# Substitutions in a minibinder against an HPr family phosphocarrier protein

The binder covers a largely helical surface of an HPr family phosphocarrier protein from Propionibacteriaceae, where a nonpolar patch of alanine, valine and leucine is bordered by histidine and arginine side chains. The structures and binding effects described here, however plausible, are computed rather than measured.

Target sequence: MMSRTVVVADPQGVHAMLVHELCQTADEYSSSVWILTQGNRSSLARAVELLALGIRSGTPVKVVADGIDEAEALAAVCALLEFAP

Starting 93-residue minibinder: SIKVAVYVDILIAIQKILDAIREGGLYAKVSEDDKNFLKKIIKKLKKYGDPNSKSVNKVIKILEDAVKEEKLVDILKAFKRLADELSEVQKQL

Co-folded model of the target and the binder:
């Protein structure tokens, strides 16, 4: 199990298209991936719940990946969050 | 694909409702533009979705019920029912 804290760079925050990209990217790995922020948790397998968190630009989020490919999954998901489009 | 585009449209619709609640409150009325956007999604799901998929059919039913609502809070309740079904739709993409 690996984790990393990143700051959401997208000016629109974790909006609908970014949620789709996060969930699609996480689905490419066998590891489970989820986000912790502001006392809330959301799996990247559940796009509606992630979208509903309303995560804004500049928010620190902790990404957690757990599985055989956790390092790769963590890096791919963190890159989507911390680099602006 | 068009299936991916419809899935993303559903997420956009959810985001639009959440934004409207943030601006006008839970008991604000649903805009006609947001209702029309939901109707377009329903048409695309019926045209391009797998008619034998239980998840697609449940999403259609939930959206058809949501279009009838007048207050944002009631549409949000319908969207909470979508969470499990959209997970299954995503797997079919």

Helix 1 of the binder lies against target H15, A16, M17, H20, V48, L51 and A52, while helix 4 reaches target C23, A45, R46 and V48. Residues belong to the binder unless identified as the target's.

## Round 1: I14V

I14, in helix 1, rests against target V48 and L51, and valine shortens it by one carbon. Following I14V, the complex is predicted to be less stable, so the starting design stands. V14 reaches the same two residues but probably fills the space beside them less completely. Elsewhere, R22 is no longer near the like charge of target R56, which evidently does not compensate.

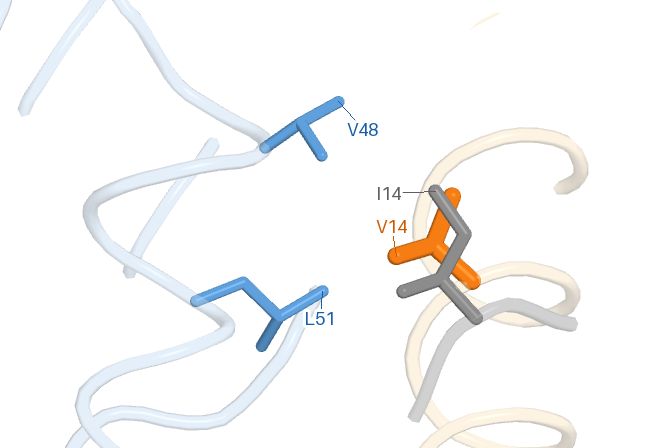
I14V beside target V48 and L51, with the old side chain in gray, the new one in orange and target residues in blue. Dashes in these pictures mark polar contacts in a single prediction; the text goes by what most predictions agree on, which may be fewer bonds.

## Round 2: D84T

D84, in helix 4, forms a salt bridge with target R46. Modeling suggests that, upon D84T, the binder loses much of its affinity, and aspartate stays. Neutral T84 has no steady contact with the target, making the missing charge pair the likely cause.

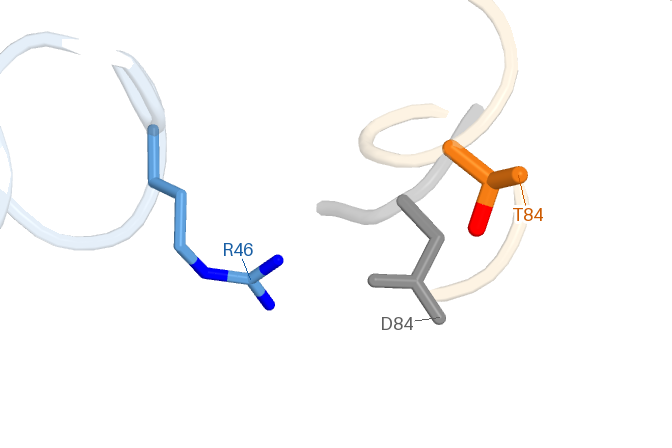
D84T shown with target R46.

## Round 3: K58N

K58 sits in helix 3 and makes no lasting contact with the target. K58N pushes predicted binding upward and gives the best design so far. N58 does not engage the target either, so contacts do not explain the gain. Removing a positive charge may act indirectly, through the binder's own structure or electrostatics.

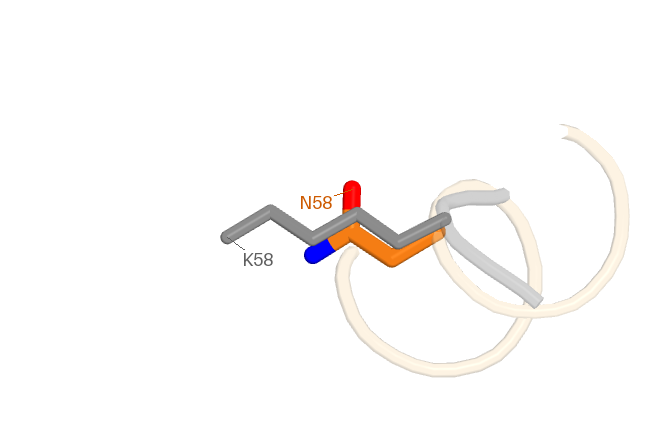
K58N, with no target residue near enough to be drawn.

## Round 4: D84E

Glutamate keeps the charge that pairs D84 with target R46 and adds one methylene group. The computed reading of D84E is a probable loss in affinity against the best design so far, and it is set aside. E84 makes no persistent target contact, suggesting that the salt bridge depends on side-chain length as well as charge.

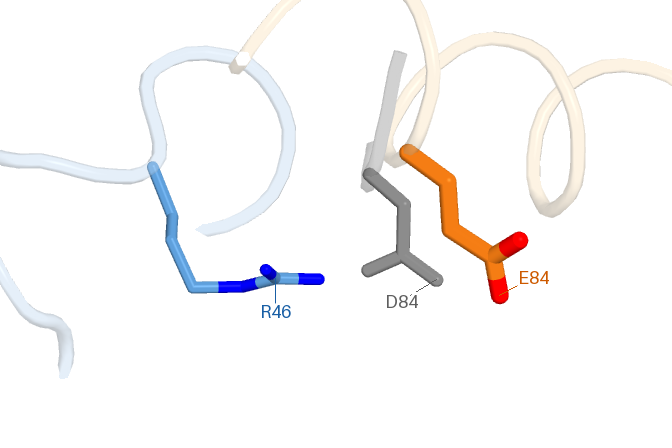
D84E shown with target R46.

## Round 5: Y7H

Y7, in helix 1, lies against target H20, and histidine offers a smaller, more polar ring. With Y7H, the binder is predicted to hold the target far less firmly, so tyrosine remains. H7 forms a hydrogen bond to target H20, apparently a poor exchange for the packing of the larger ring.

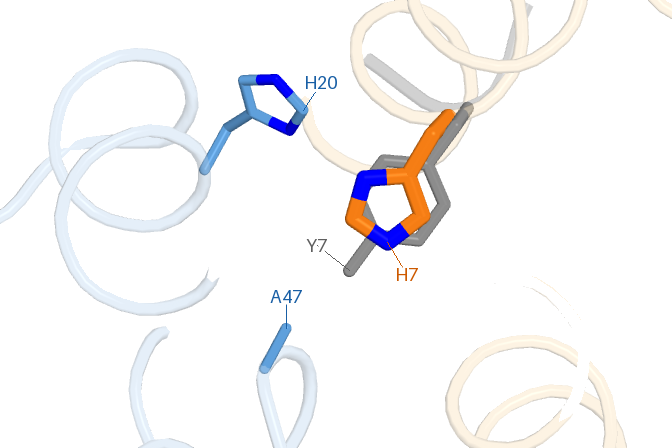
Y7H shown with target H20 and A47.

## Round 6: S87D

S87, in helix 4, hydrogen-bonds to the backbone of target A45. With S87D, the modeled association seems to improve, and the substitution joins K58N in the best design so far. D87 lies against target R46, forms a salt bridge with it and hydrogen-bonds to the backbone of target A47. The gain plausibly comes from giving the arginine a second acidic partner, one helical turn from D84, while still anchoring to the target backbone.

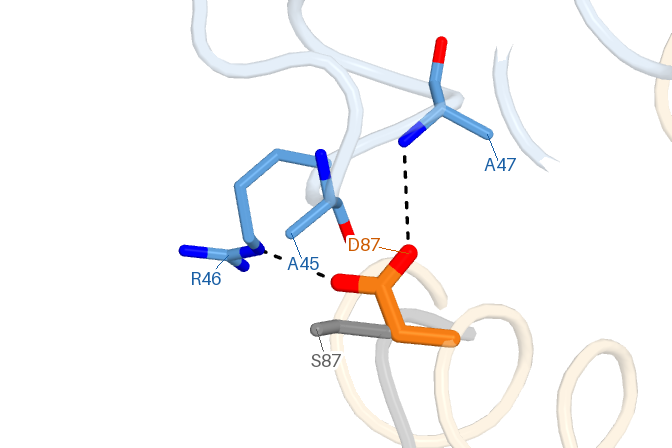
S87D shown with target A45, R46 and A47.

## Round 7: Y7F

Phenylalanine removes only the hydroxyl from Y7, which contacts target H20. Following Y7F, the complex is predicted to be much less stable, and the substitution is dropped. F7 still meets target H20, so the contacts leave the loss unexplained. Taken with Y7H, the result suggests that both the ring and the hydroxyl of tyrosine matter.

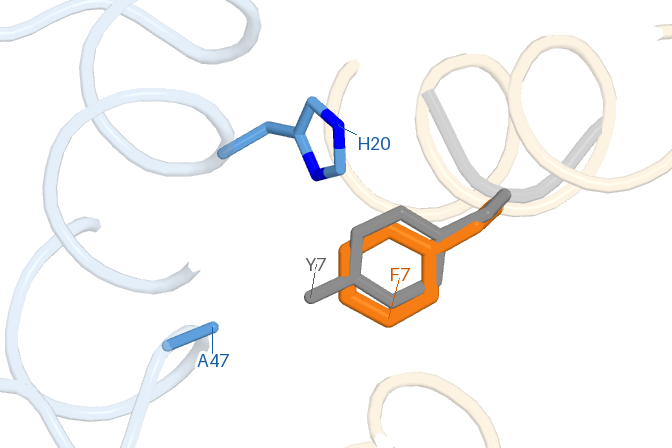
Y7F shown with target H20 and A47.

## Round 8: I14E

This substitution places a carboxylate where I14 meets target V48 and L51. Modeling suggests that, upon I14E, affinity falls sharply, and isoleucine is retained. The variant cannot be placed reliably on the target. Burying a charge against two nonpolar side chains would cost hydration without supplying a partner, which may account for the result.

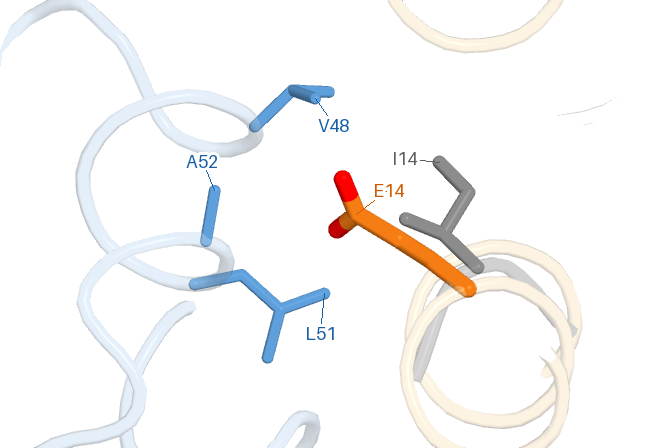
I14E, with the variant laid onto the earlier design's pose, beside target V48, L51 and A52.

## Round 9: A78L

A78 lies in helix 4 without any sustained target contact, and leucine adds nonpolar bulk. A78L moves predicted binding upward, so the best design so far now carries K58N/A78L/S87D. L78 also makes no steady contact with the target. It might stabilize helix 4 within the binder, but the interface offers no direct explanation.

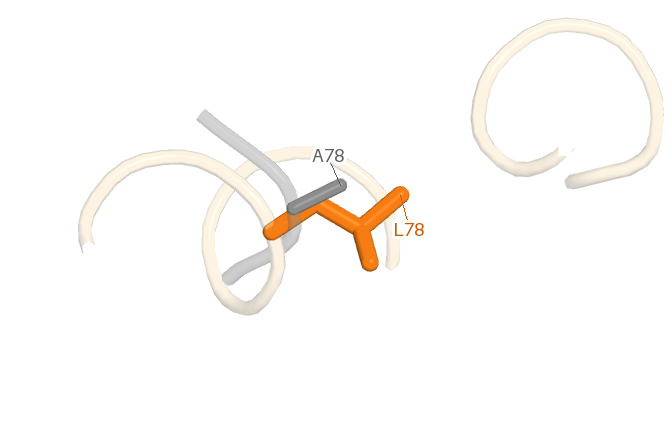
A78L, with no target residue within drawing range.

## Round 10: L11K

In the best design so far, L11 of helix 1 nestles among target A16, H20 and L51. The computed verdict on L11K is a probable large loss in affinity, and leucine stays. No dependable binding arrangement emerges, likely because this mostly nonpolar site accommodates a charged amine poorly.

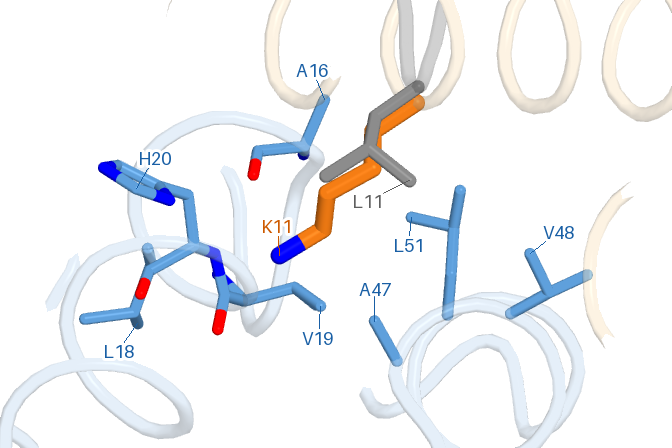
L11K, with the variant laid onto the earlier design's pose, among target residues including A16, H20, V48 and L51.

## Round 11: L11F

Phenylalanine keeps position 11 hydrophobic but puts a ring where leucine touches target A16, H20 and L51. With L11F, the binder is expected to grip the target much less firmly, and the change is not kept. Its placement on the target is again uncertain. Hydrophobicity alone seems insufficient, and the rigid ring may be too bulky for the space.

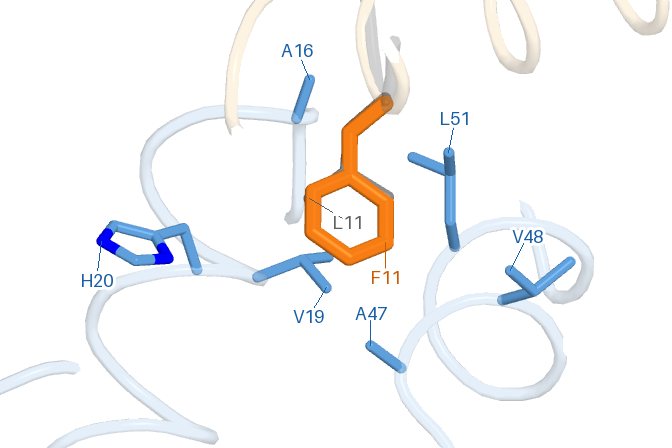
L11F among target A16, V19, H20, A47, V48 and L51.

## Round 12: L11M

Methionine puts a flexible, unbranched chain in place of the leucine that contacts target A16, H20 and L51. With L11M, the modeled association seems to deteriorate, and leucine is again retained. M11 keeps target L51 but trades target A16 and H20 for A47 and V48, while the binder's I12 loses its contact with target A16. Flexibility probably lets methionine fit without reproducing the packing of leucine.

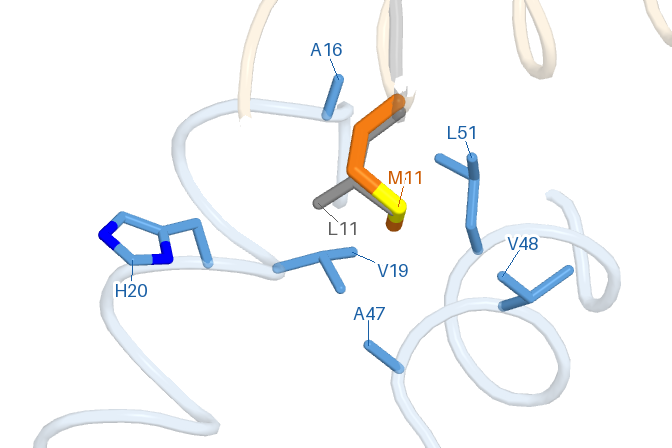
L11M among target A16, V19, H20, A47, V48 and L51.

## Round 13: V8M

V8, in helix 1, sits against target M17 and H20, and methionine lengthens it. Following V8M, the complex is predicted to be far less stable, so valine remains. M8 keeps both partners, and L18 gains a contact with target L51, but V4 loses target H20, and both L11 and I12 lose target A16. The longer side chain may shift helix 1 at the expense of its neighbors.

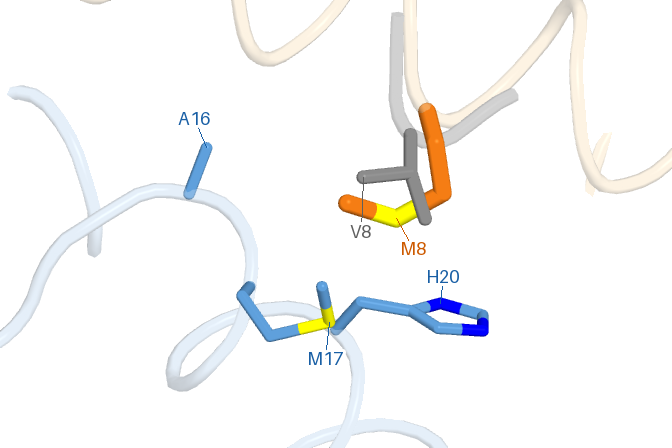
V8M shown with target A16, M17 and H20.

## Round 14: L18V

L18, further along helix 1, contacts target A52. Modeling suggests that, upon L18V, the binder loses a great deal of affinity, and the substitution is discarded. V18 only grazes target A52, and a new hydrogen bond from Q90 to target Q24 does not make up the difference. Valine's shorter reach is a likely cause, perhaps compounded by its lower helix propensity.

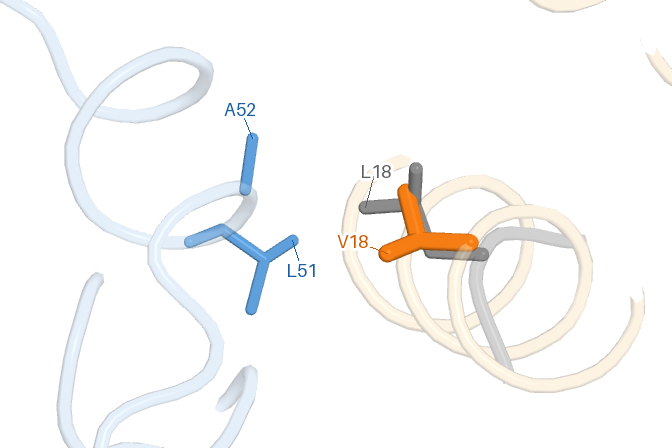
L18V shown with target L51 and A52.

## Round 15: L93P

L93, in the loop at the binder's C terminus, only brushes target H20. L93P drives predicted binding steeply downward and is not carried forward. P93 has no steady target contact, and I12 loses target A16. These small changes do not readily explain so large a loss, although proline might disturb the end of the preceding helix.

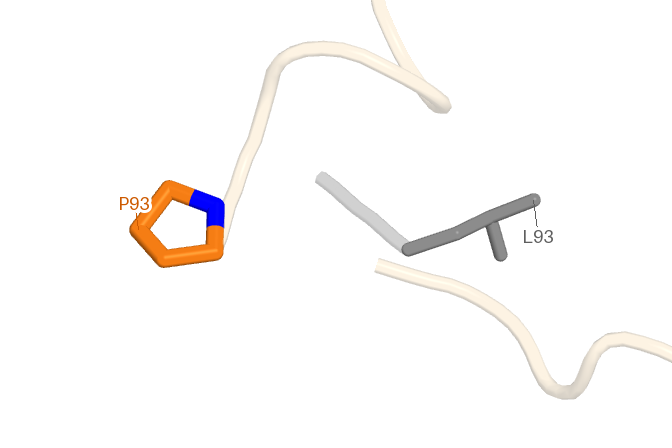
L93P, with the old binder laid onto the new pose and no target residue close enough to be drawn.

## Round 16: L11Y

Tyrosine brings a ring and a hydroxyl to the site where L11 meets target A16, H20 and L51. The prediction for L11Y is a probable large drop in affinity, leaving the best design so far unchanged. The variant has no well-defined position on the target. As with phenylalanine, the ring is likely too large, and the hydroxyl may be costly to bury.

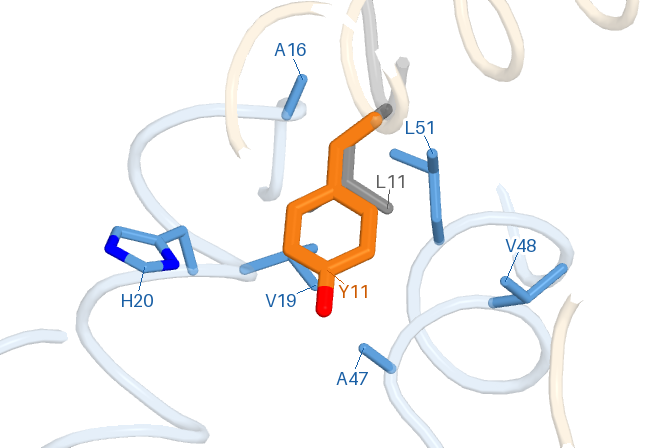
L11Y among target A16, V19, H20, A47, V48 and L51.

## Final design: K58N/A78L/S87D

The best design overall carries K58N/A78L/S87D. It is predicted to bind far better than the starting design, and its interface is modeled with confidence.

Final sequence: SIKVAVYVDILIAIQKILDAIREGGLYAKVSEDDKNFLKKIIKKLKKYGDPNSKSVNNVIKILEDAVKEEKLVDILKLFKRLADELDEVQKQL

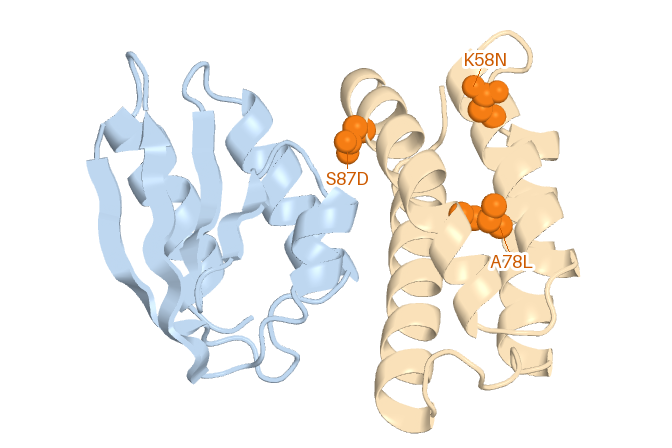
The whole final complex, with the target in pale blue, the binder in pale orange and the side chains of K58N/A78L/S87D as orange spheres.

## What this target wants from a binder

Along helix 1, the predictions favor closely fitted, mostly nonpolar side chains: tyrosine at 7 against target H20, compact valine at 8 against target M17 and H20, leucine at 11 among target A16, H20 and L51, isoleucine at 14 against target V48 and L51, and leucine at 18 reaching target A52. V4, I12, Q15 and R22, along with A83 in helix 4, also contact the target, but their preferences are untested.

On helix 4, the predictions favor aspartates at 84 and 87, both paired with target R46. N58 and L78 are favored too, apparently through indirect effects.

The predictions argue against charges at 11 or 14, aromatic rings at 11, methionine at 8 or 11, shortening 14 or 18 to valine, histidine or phenylalanine at 7, threonine or glutamate at 84, and proline at 93. Even conservative substitutions lower predicted affinity on this surface, so side-chain length and shape need to match along with chemical class.